Researcher: The binder, an antibody Fv, covers a patch of strands and adjoining loops on an LptF/LptG family permease from Gammaproteobacteria.

The target is: MWHRQGDEYIHINAVQPGGKLTGVTRYVFDDQQRLLRSSFAQQALYQDGYWLLEDVVYTDLQERSTSTAQASSERWDVEISPQ

The starting design is: VH: EVQLVESGGGLIQPGGSLRLSCAASGLISGYHLMSWVRQAPGKGLEWVSVIVTIPDTFYADSVKGRFTISRDNSKNTLYLQMNSLRAEDTAVYYCARRRRYLGSWGQGTLVTVSS VL: DIQMTQSPSSLSASVGDRVTITCQASQDISDYLNWYQQKPGKAPKLLIYDADKLQTGVPSRFSGSGSGTDFTFTISSLQPEDIATYYCQQDDDLEITFGQGTRLEIK

Folding the sequences together gives this model.
């Protein structure tokens, strides 16, 4: 399942009942058609008015370097209905 | 701003394999989105595949499991490995660089799958 | 899959006519819709992106409008060099889809 919000494309492996998404991939692009960041979250849980991404791995892409980061959780303000 | 040249097309029997190449000239570097789009003779455009990153690739249902998109950044080249070819795969295959639109297209390479 | 339905499939018009082609998406795609022109034996060329934005170098007689599911492509005054097939393409996801095309001919 795909969702687009501006310069960000989102792919979701599975939509589960009870406001849960499994396998959330986010691709963020710059204005010159280059991928700036790729991220993968094991899941997203709907909270009261926002989504909480869990177990997130980030890859930041620059012309001369690539770096990674991790977060156990991240607040995600995306226009996706929990239904 | 980028020039794309496809090659590797030709005549092949059903069940055969071909590898298409798309050589880019100019400044393709980093993580540009690259796609294959095909067009059967006298028909419309059909998206085939996109590569976002290695290994993040996506395919049209009609080619899943048979086609593999890849790239070699050191050669500035995009590939499409086509296996288990069928008559309905007969088309001109274009490579294209993508942003929110397909702005740069190659001239295409013809693949004909026939006995 | 987001299905794109173009109308009409073919169209004949005279030089100077206003030409209108429509495209309907199977779901809301915001303004994430592009229009391409393809002349025989050539690769497609982008004309309009994000529903209504004219690509650099494209003549101002070409325009686009719409959002959501219903989109319109217009040639305000048809020229002989506008003979081509026109395609819409959704960009709401990375697994893009095209309309079936509209073949435009001169009467």
């Amino acid at each position: 399942m795909w969702h687009r919000q501006g310069d960000e494309y989102i792919h979701i492996n599975a939509v589960q009942p009870g406001g849960k998404l499994t396998g959330v991939t986010r691709y963020v692009f710059d204005d010159q058609q280059r991928l700036l960041r790729s991220s993968f979250a094991q899941q997203a849980l709907y909270q009261d008015g926002y989504w909480l991404l869990e177990d997130v791995v980030y890859t930041d892409l620059q012309e001369r370097s690539t770096s990674t980061a991790q977060a156990s959780s991240e607040r995600w303000d995306v226009e996706i209905s929990p239904q | 701003e980028v020039q794309l040249v496809e090659s590797g097309g030709g005549l092949i029997q059903p069940g055969g394999s071909l590898r298409l190449s798309c050589a880019a000239s100019g400044l393709i570097s980093g993580y540009h989105l690259m796609s294959w789009v095909r067009q059967a003779p006298g028909k419309g455009l059909e998206w085939v595949s996109v590569i976002v990153t290695i290994p993040d690739t996506f395919y049209a249902d009609s080619v899943k499991g048979r086609f593999t998109i890849s790239r070699d950044n050191s050669k500035n080249t995009l590939y499409l490995q086509m296996n288990s070819l069928r008559a309905e795969d007969t088309a001109v295959y274009y490579c294209a660089r993508r942003r929110r639109y397909l702005g740069s297209w190659g001239q295409g390479t013809l693949v004909t799958v026939s006995s | 899959d987001i299905q794109m339905t173009q109308s009409p499939s073919s169209l004949s018009a005279s030089v100077g006519d206003r030409v209108t082609i429509t495209c309907q998406a199977s779901q809301d795609i915001s303004d994430y819709l592009n229009w391409y022109q393809q002349k025989p034996g050539k690769a497609p060329k982008l004309l309009i992106y994000d529903a209504d934005k004219l690509q650099t170098g494209v003549p101002s007689r070409f325009s686009g409008s719409g959002s959501g599911t219903d989109f319109t492509f217009t040639i305000s005054s048809l020229q002989p060099e506008d003979i081509a097939t026109y395609y819409c393409q959704q960009d709401d996801d990375l697994e893009i889809t095209f309309g079936q095309g509209t073949r435009l001919e001169i009467k």

Modeller: All structures and binding changes here are computed, and none is confirmed by measurement. Numbering is sequential along each chain. Binder residues are marked heavy or light, and the rest are the target's. Each variant is compared with the baseline, the best design so far.

Researcher: What about light Y32N + light L94Y? Light Y32 lies against R4 and hydrogen-bonds to the G6 backbone, while light L94 meets W2, Y9 and Y27.

Modeller: The pair is expected to hurt badly. Light N32 hydrogen-bonds to R4 but loses the packing and the G6 bond. Light Y94 keeps the same aromatic neighbours, though it may crowd them.

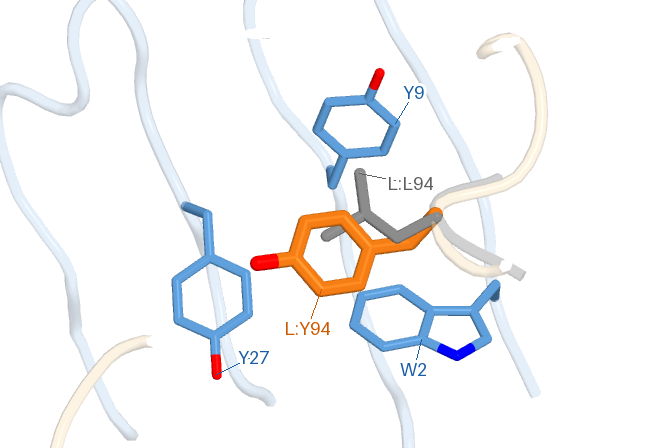
Light L94Y beside target W2, Y9 and Y27, with the old side chain gray, the new one orange and the target blue. Only one of the repeated predictions is pictured each time, with dashes for its possible hydrogen bonds; the text follows the consensus of the predictions, so the two can differ.

Researcher: And heavy V52W + heavy D56N + light Y32W? Both heavy positions touch Y27, heavy D56 with a hydrogen bond, and light Y32 meets R4 and G6.

Modeller: This is expected to hurt severely. No reliable binding arrangement emerges, so contacts cannot explain it, though the tryptophans may be too bulky.

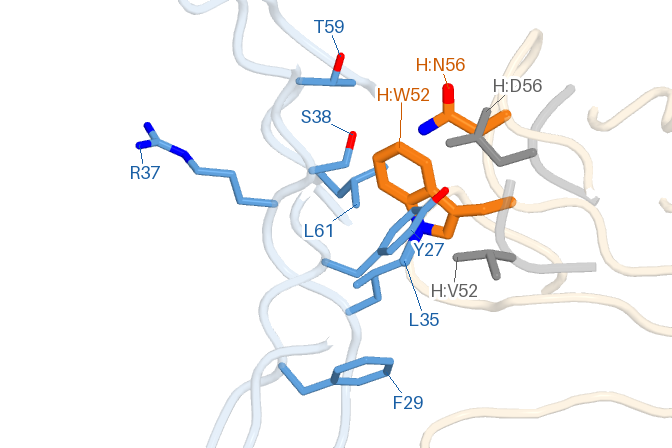
Heavy V52W + heavy D56N near target Y27, F29, L35 and S38.

Researcher: Take heavy R98K + light Y32K + light E95D. The old residues respectively graze Y9, rest on R4 and hydrogen-bond to W2.

Modeller: Together they are expected to hurt. Heavy K98 bonds to Y9 and light D95 still bonds to W2. Light K32 bonds to the R4 backbone but brings positive charges together, a plausible cost.

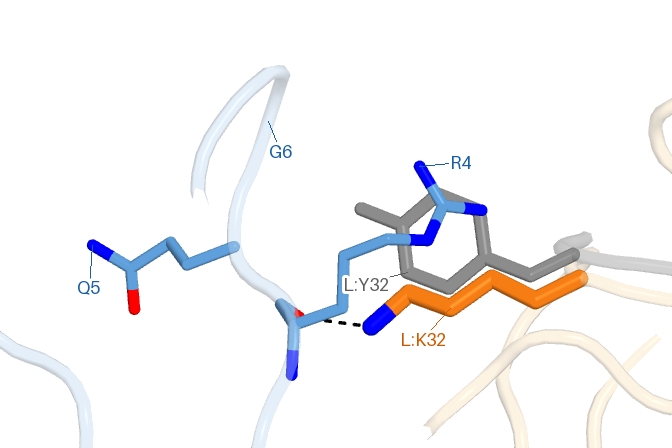
Light Y32K beside target R4, Q5 and G6.

Researcher: What if it is heavy R98K + light Y32I, again replacing the residues by Y9 and R4?

Modeller: Predicted binding hardly changes. Heavy K98 has no lasting contact, and light I32 leans on R4. Light D91 loses its salt bridge to R4 while light D92 gains one, perhaps compensating.

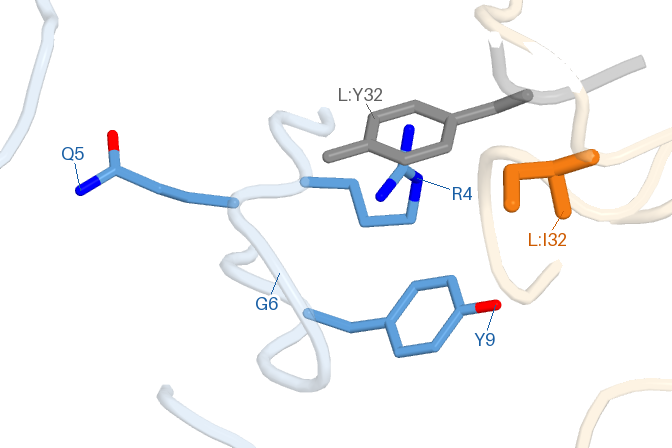
Light Y32I with target R4, Q5, G6 and Y9.

Researcher: How about heavy R98Y + heavy R100S? Heavy R98 skims Y9, and heavy R100 pairs with D7 close to the positive R4.

Modeller: The expected effect is neutral. Heavy Y98 still only skims Y9, and heavy S100 hydrogen-bonds to Q33. Losing both an attraction and a repulsion may even out.

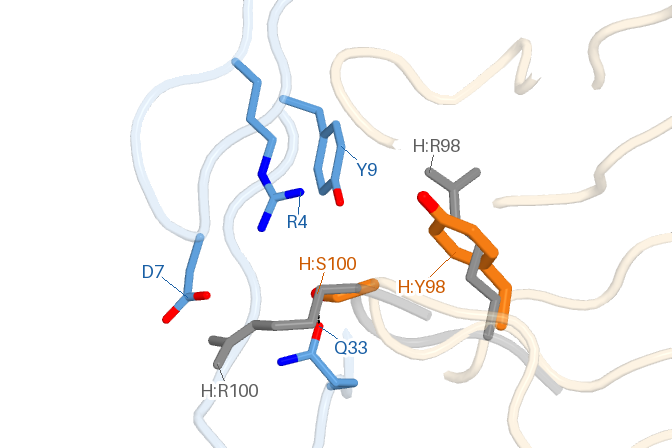
Heavy R98Y + heavy R100S near target R4, D7, Y9 and Q33.

Researcher: In CDR-H1, heavy Y31 touches L61 and shares a backbone hydrogen bond with L35. What does heavy Y31R do?

Modeller: It is expected to help, and it enters the baseline. Arginine keeps those contacts, forms salt bridges with D30 and E63, and lies along R34 and Q62. Its reach and charge apparently outweigh repulsion from R34.

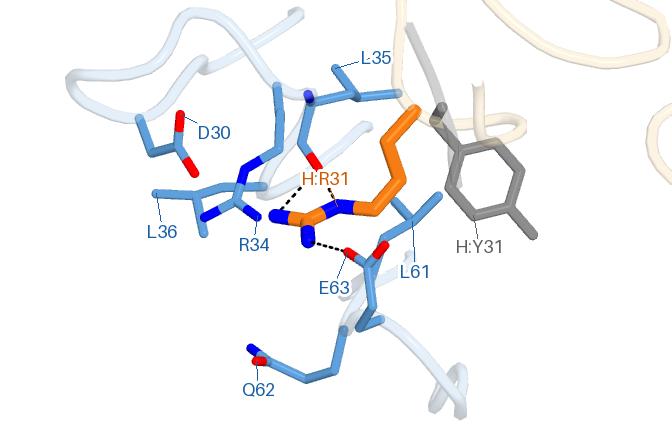
Heavy Y31R among target D30, R34, L35, L61, Q62 and E63.

Researcher: Consider heavy R98E + light L94Q. Heavy R98 is at the edge of Y9, and light L94 nestles among W2, Y9 and Y27.

Modeller: That variant is expected to hurt. Heavy E98 touches Q33, but light Q94 retains only W2. A polar amide probably suits this aromatic cluster less than leucine does.

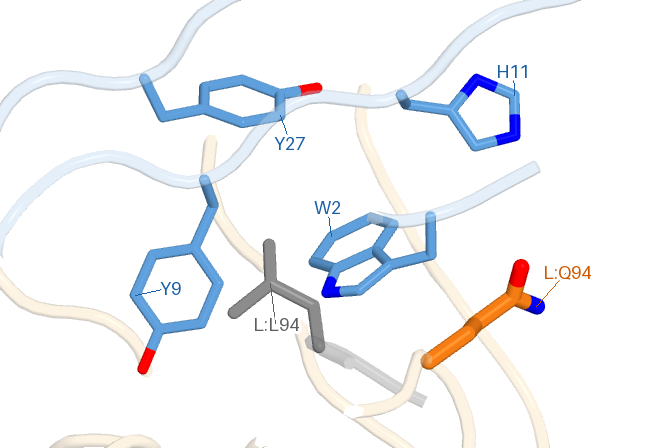
Light L94Q with target W2, Y9, H11 and Y27.

Researcher: Heavy L33 rests against F29. What about heavy L33W?

Modeller: Expect it to hurt. Tryptophan adds contact with Y9 and Y27, but light L94 loses Y9 and light E95 loses its bond to W2. The larger ring seems to displace useful neighbours.

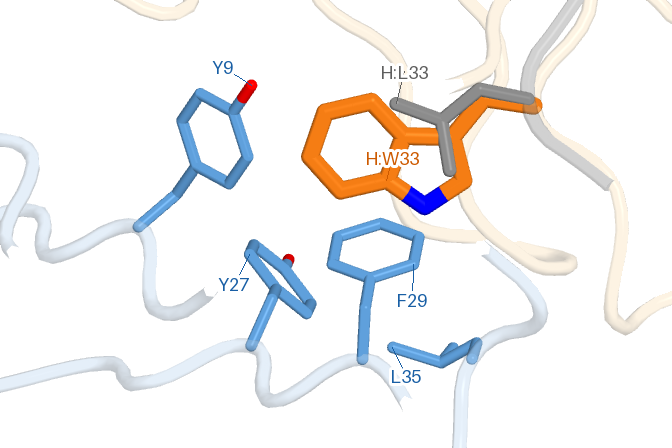
Heavy L33W beside target Y9, Y27, F29 and L35.

Researcher: And light D91E? This CDR-L3 aspartate bonds to Y9 and holds R4 through both its charge and its backbone.

Modeller: No real change is predicted. Glutamate keeps only the backbone bond to R4, suggesting that the aspartate's side-chain bonds are dispensable.

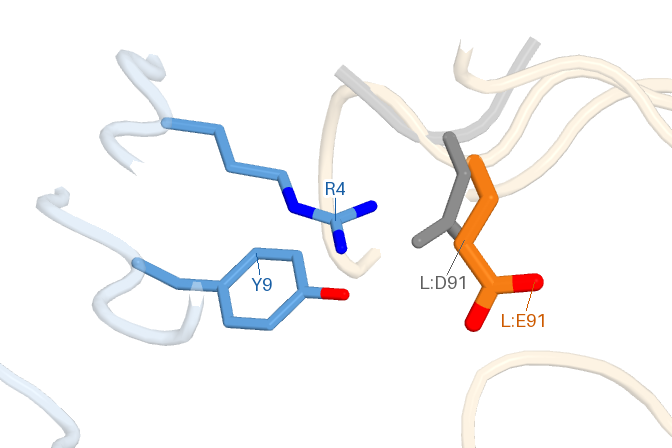
Light D91E with target R4 and Y9.

Researcher: Take heavy T53V + heavy R99I + light D91Y. Heavy T53 brushes L35, heavy R99 lies against Q33, and light D91 engages R4 and Y9.

Modeller: The set is expected to help, and all of it carries forward. Heavy V53 settles against L35, heavy I99 only grazes Q32 and Q33, and the light Y91 backbone bonds to Y9. Light Y32 gains a hydrogen bond to R4. Valine plausibly suits the greasy L35, but no edit can be credited separately.

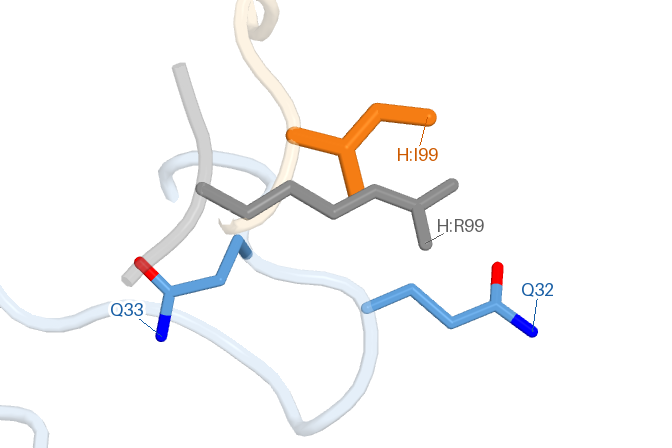
Heavy R99I beside target Q32 and Q33.

Researcher: What of heavy L33K + heavy D56Y + light Y32H? Heavy L33 touches F29, heavy D56 bonds to Y27, and light Y32 bonds to R4, G6 and D7.

Modeller: They are expected to hurt greatly. The binder's placement becomes uncertain, so blaming the charge beside F29 or the bulk beside Y27 is guesswork.

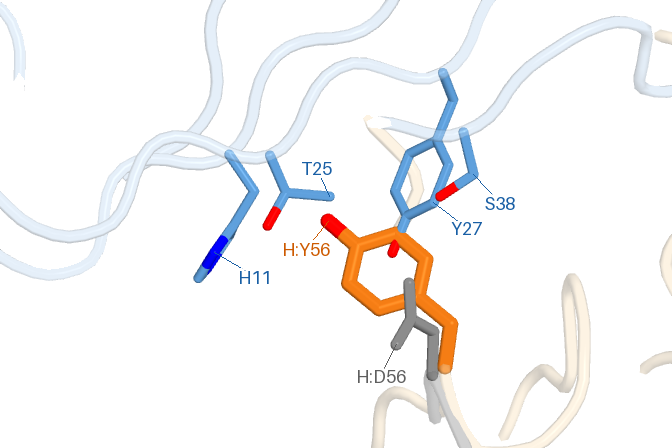
Heavy D56Y, laid onto the earlier design's pose, near target H11, T25, Y27 and S38.

Researcher: And heavy R31I + heavy R100Y + light E95I? Heavy R31 pairs with D30 and E63, heavy R100 touches Q33, and light E95 bonds to W2.

Modeller: This combination is expected to hurt a lot. Heavy I31 keeps the L35 backbone bond but cannot form salt bridges. Heavy Y100 and light I95 scarcely reach their partners. The lost polar contacts probably add up.

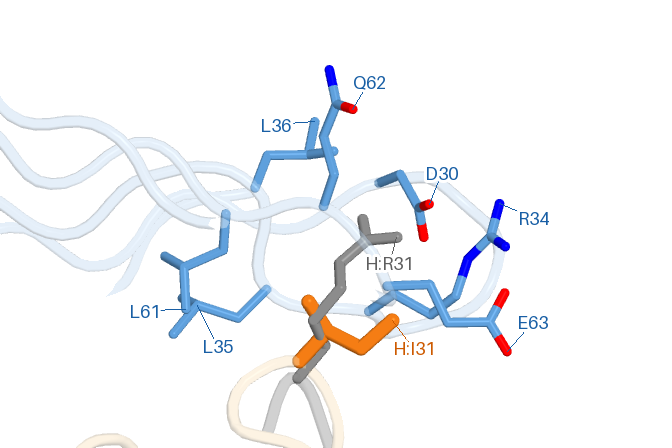
Heavy R31I among target D30, R34, L35, L61 and E63.

Researcher: Consider heavy G30S + light Y32F + light L94F. Heavy G30 skims L61, light Y32 bonds around R4, and light L94 sits among W2, Y9 and Y27.

Modeller: These are expected to hurt. Heavy S30 makes only faint contact, and light F32 loses the hydrogen bonds. Light F94 reaches F29, but heavy F58 loses Y27. The missing hydroxyl or crowding could be responsible.

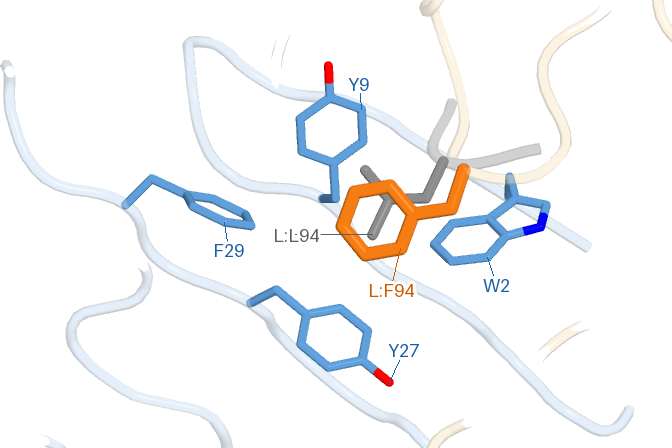
Light L94F with target W2, Y9, Y27 and F29.

Researcher: What about heavy G30S alone, at the fringe of L61?

Modeller: Predicted binding stays level. Serine hardly reaches L61 either, so the previous loss likely comes from the light edits.

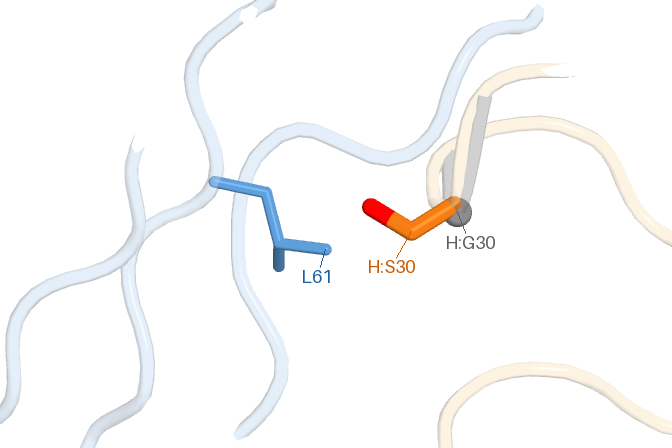
Heavy G30S near target L61.

Researcher: Light D92 forms a salt bridge with R4 in this baseline. How does light D92Y fare?

Modeller: It is expected to hurt. Tyrosine lies against R4 without pairing with its charge, and light Y32 loses its bond to R4. This arginine seems to prefer an acidic partner.

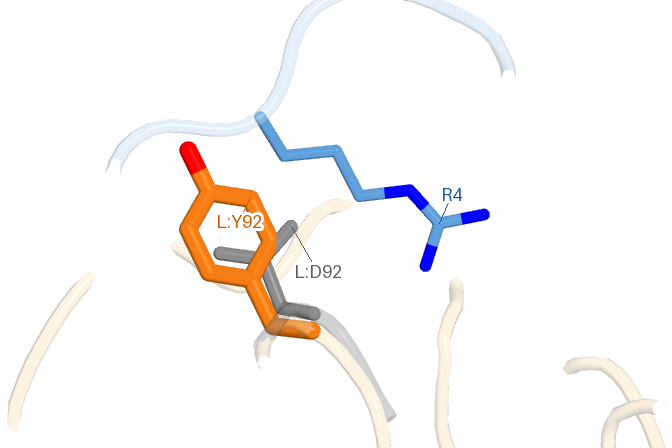
Light D92Y beside target R4.

Researcher: And heavy F58Y + light D92Y? Heavy F58 touches W2, H11 and Y27, and light D92 pairs with R4.

Modeller: This too is expected to hurt. Heavy Y58 keeps its neighbours and adds a hydrogen bond to Y27, while light Y92 bonds to R4 through its backbone. Neither appears to make up for the salt bridge.

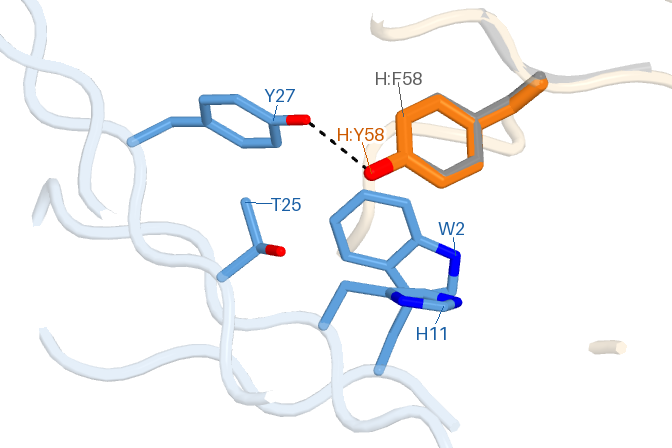
Heavy F58Y with target W2, H11, T25 and Y27.

Researcher: What about heavy V52E + light Y91I? Heavy V52 rests on Y27, and the light Y91 backbone bonds to Y9.

Modeller: The pair is expected to hurt sharply. No trustworthy complex emerges, leaving the cause unresolved, though burying an acid against Y27 could be costly.

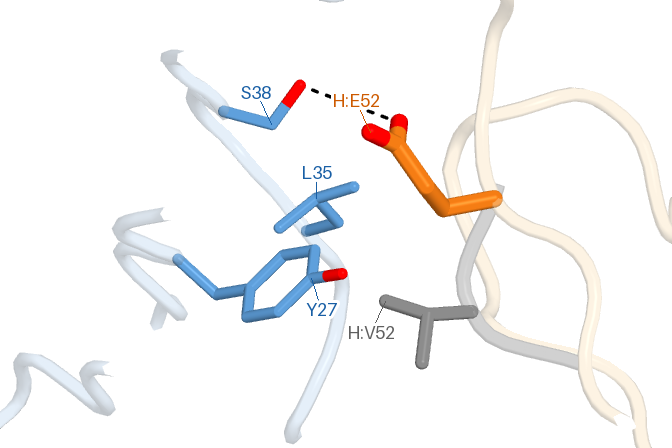
Heavy V52E near target Y27, L35 and S38.

Researcher: And heavy S29D + heavy G30I? Heavy S29 has no stable contact, and heavy G30 just brushes L61.

Modeller: They are expected to help, and both join the baseline. Heavy I30 fits against L61, E63, R64 and S65, with a backbone bond to E63. Heavy D29 touches E63 despite their like charges, and heavy R31 loses its salt bridge to D30. The wider packing probably outweighs these costs, though neither edit is isolated.

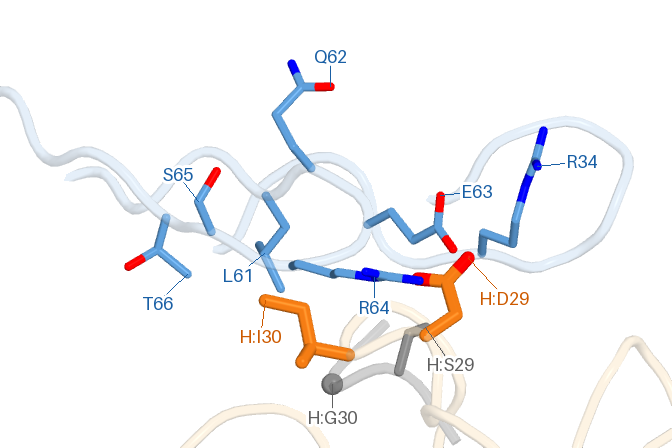
Heavy S29D + heavy G30I beside target L61, Q62, E63, R64 and S65.

Researcher: Which design is best overall?

Modeller: The one carrying heavy S29D + heavy G30I + heavy Y31R + heavy T53V + heavy R99I + light D91Y. Its modelled interface is confident, and it is predicted to bind far better than the start.

Its sequence is: VH: EVQLVESGGGLIQPGGSLRLSCAASGLIDIRHLMSWVRQAPGKGLEWVSVIVVIPDTFYADSVKGRFTISRDNSKNTLYLQMNSLRAEDTAVYYCARRIRYLGSWGQGTLVTVSS VL: DIQMTQSPSSLSASVGDRVTITCQASQDISDYLNWYQQKPGKAPKLLIYDADKLQTGVPSRFSGSGSGTDFTFTISSLQPEDIATYYCQQYDDLEITFGQGTRLEIK

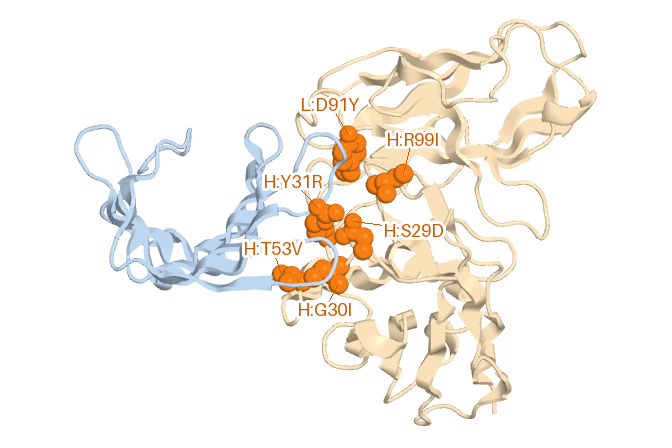
The final complex, with the target pale blue, the binder pale orange and side chains that differ from the start as orange spheres.

Researcher: What does this target want from a binder?

Modeller: Around L35 and the loop from L61 to S65, the predictions favor arginine at heavy 31. They also favor branched hydrophobic residues at heavy 30 and heavy 53, though those come with other edits.

On the aromatic face of W2, Y9, Y27 and F29, they favor keeping modest hydrophobic side chains at heavy L33, heavy V52 and light L94, alongside the ring of heavy F58. Heavy D56 and light E95 supply hydrogen bonds there. R4 is best served by an acid at light 92, with light Y32 beside it. Heavy 98, heavy 100 and light 91 appear more tolerant.

The predictions argue against tryptophan at heavy 33 and against removing the acid that pairs with R4. Less certainly, since the evidence comes from combined edits, they discourage extra bulk or polarity at heavy 52 and light 94, and a positive charge at light 32.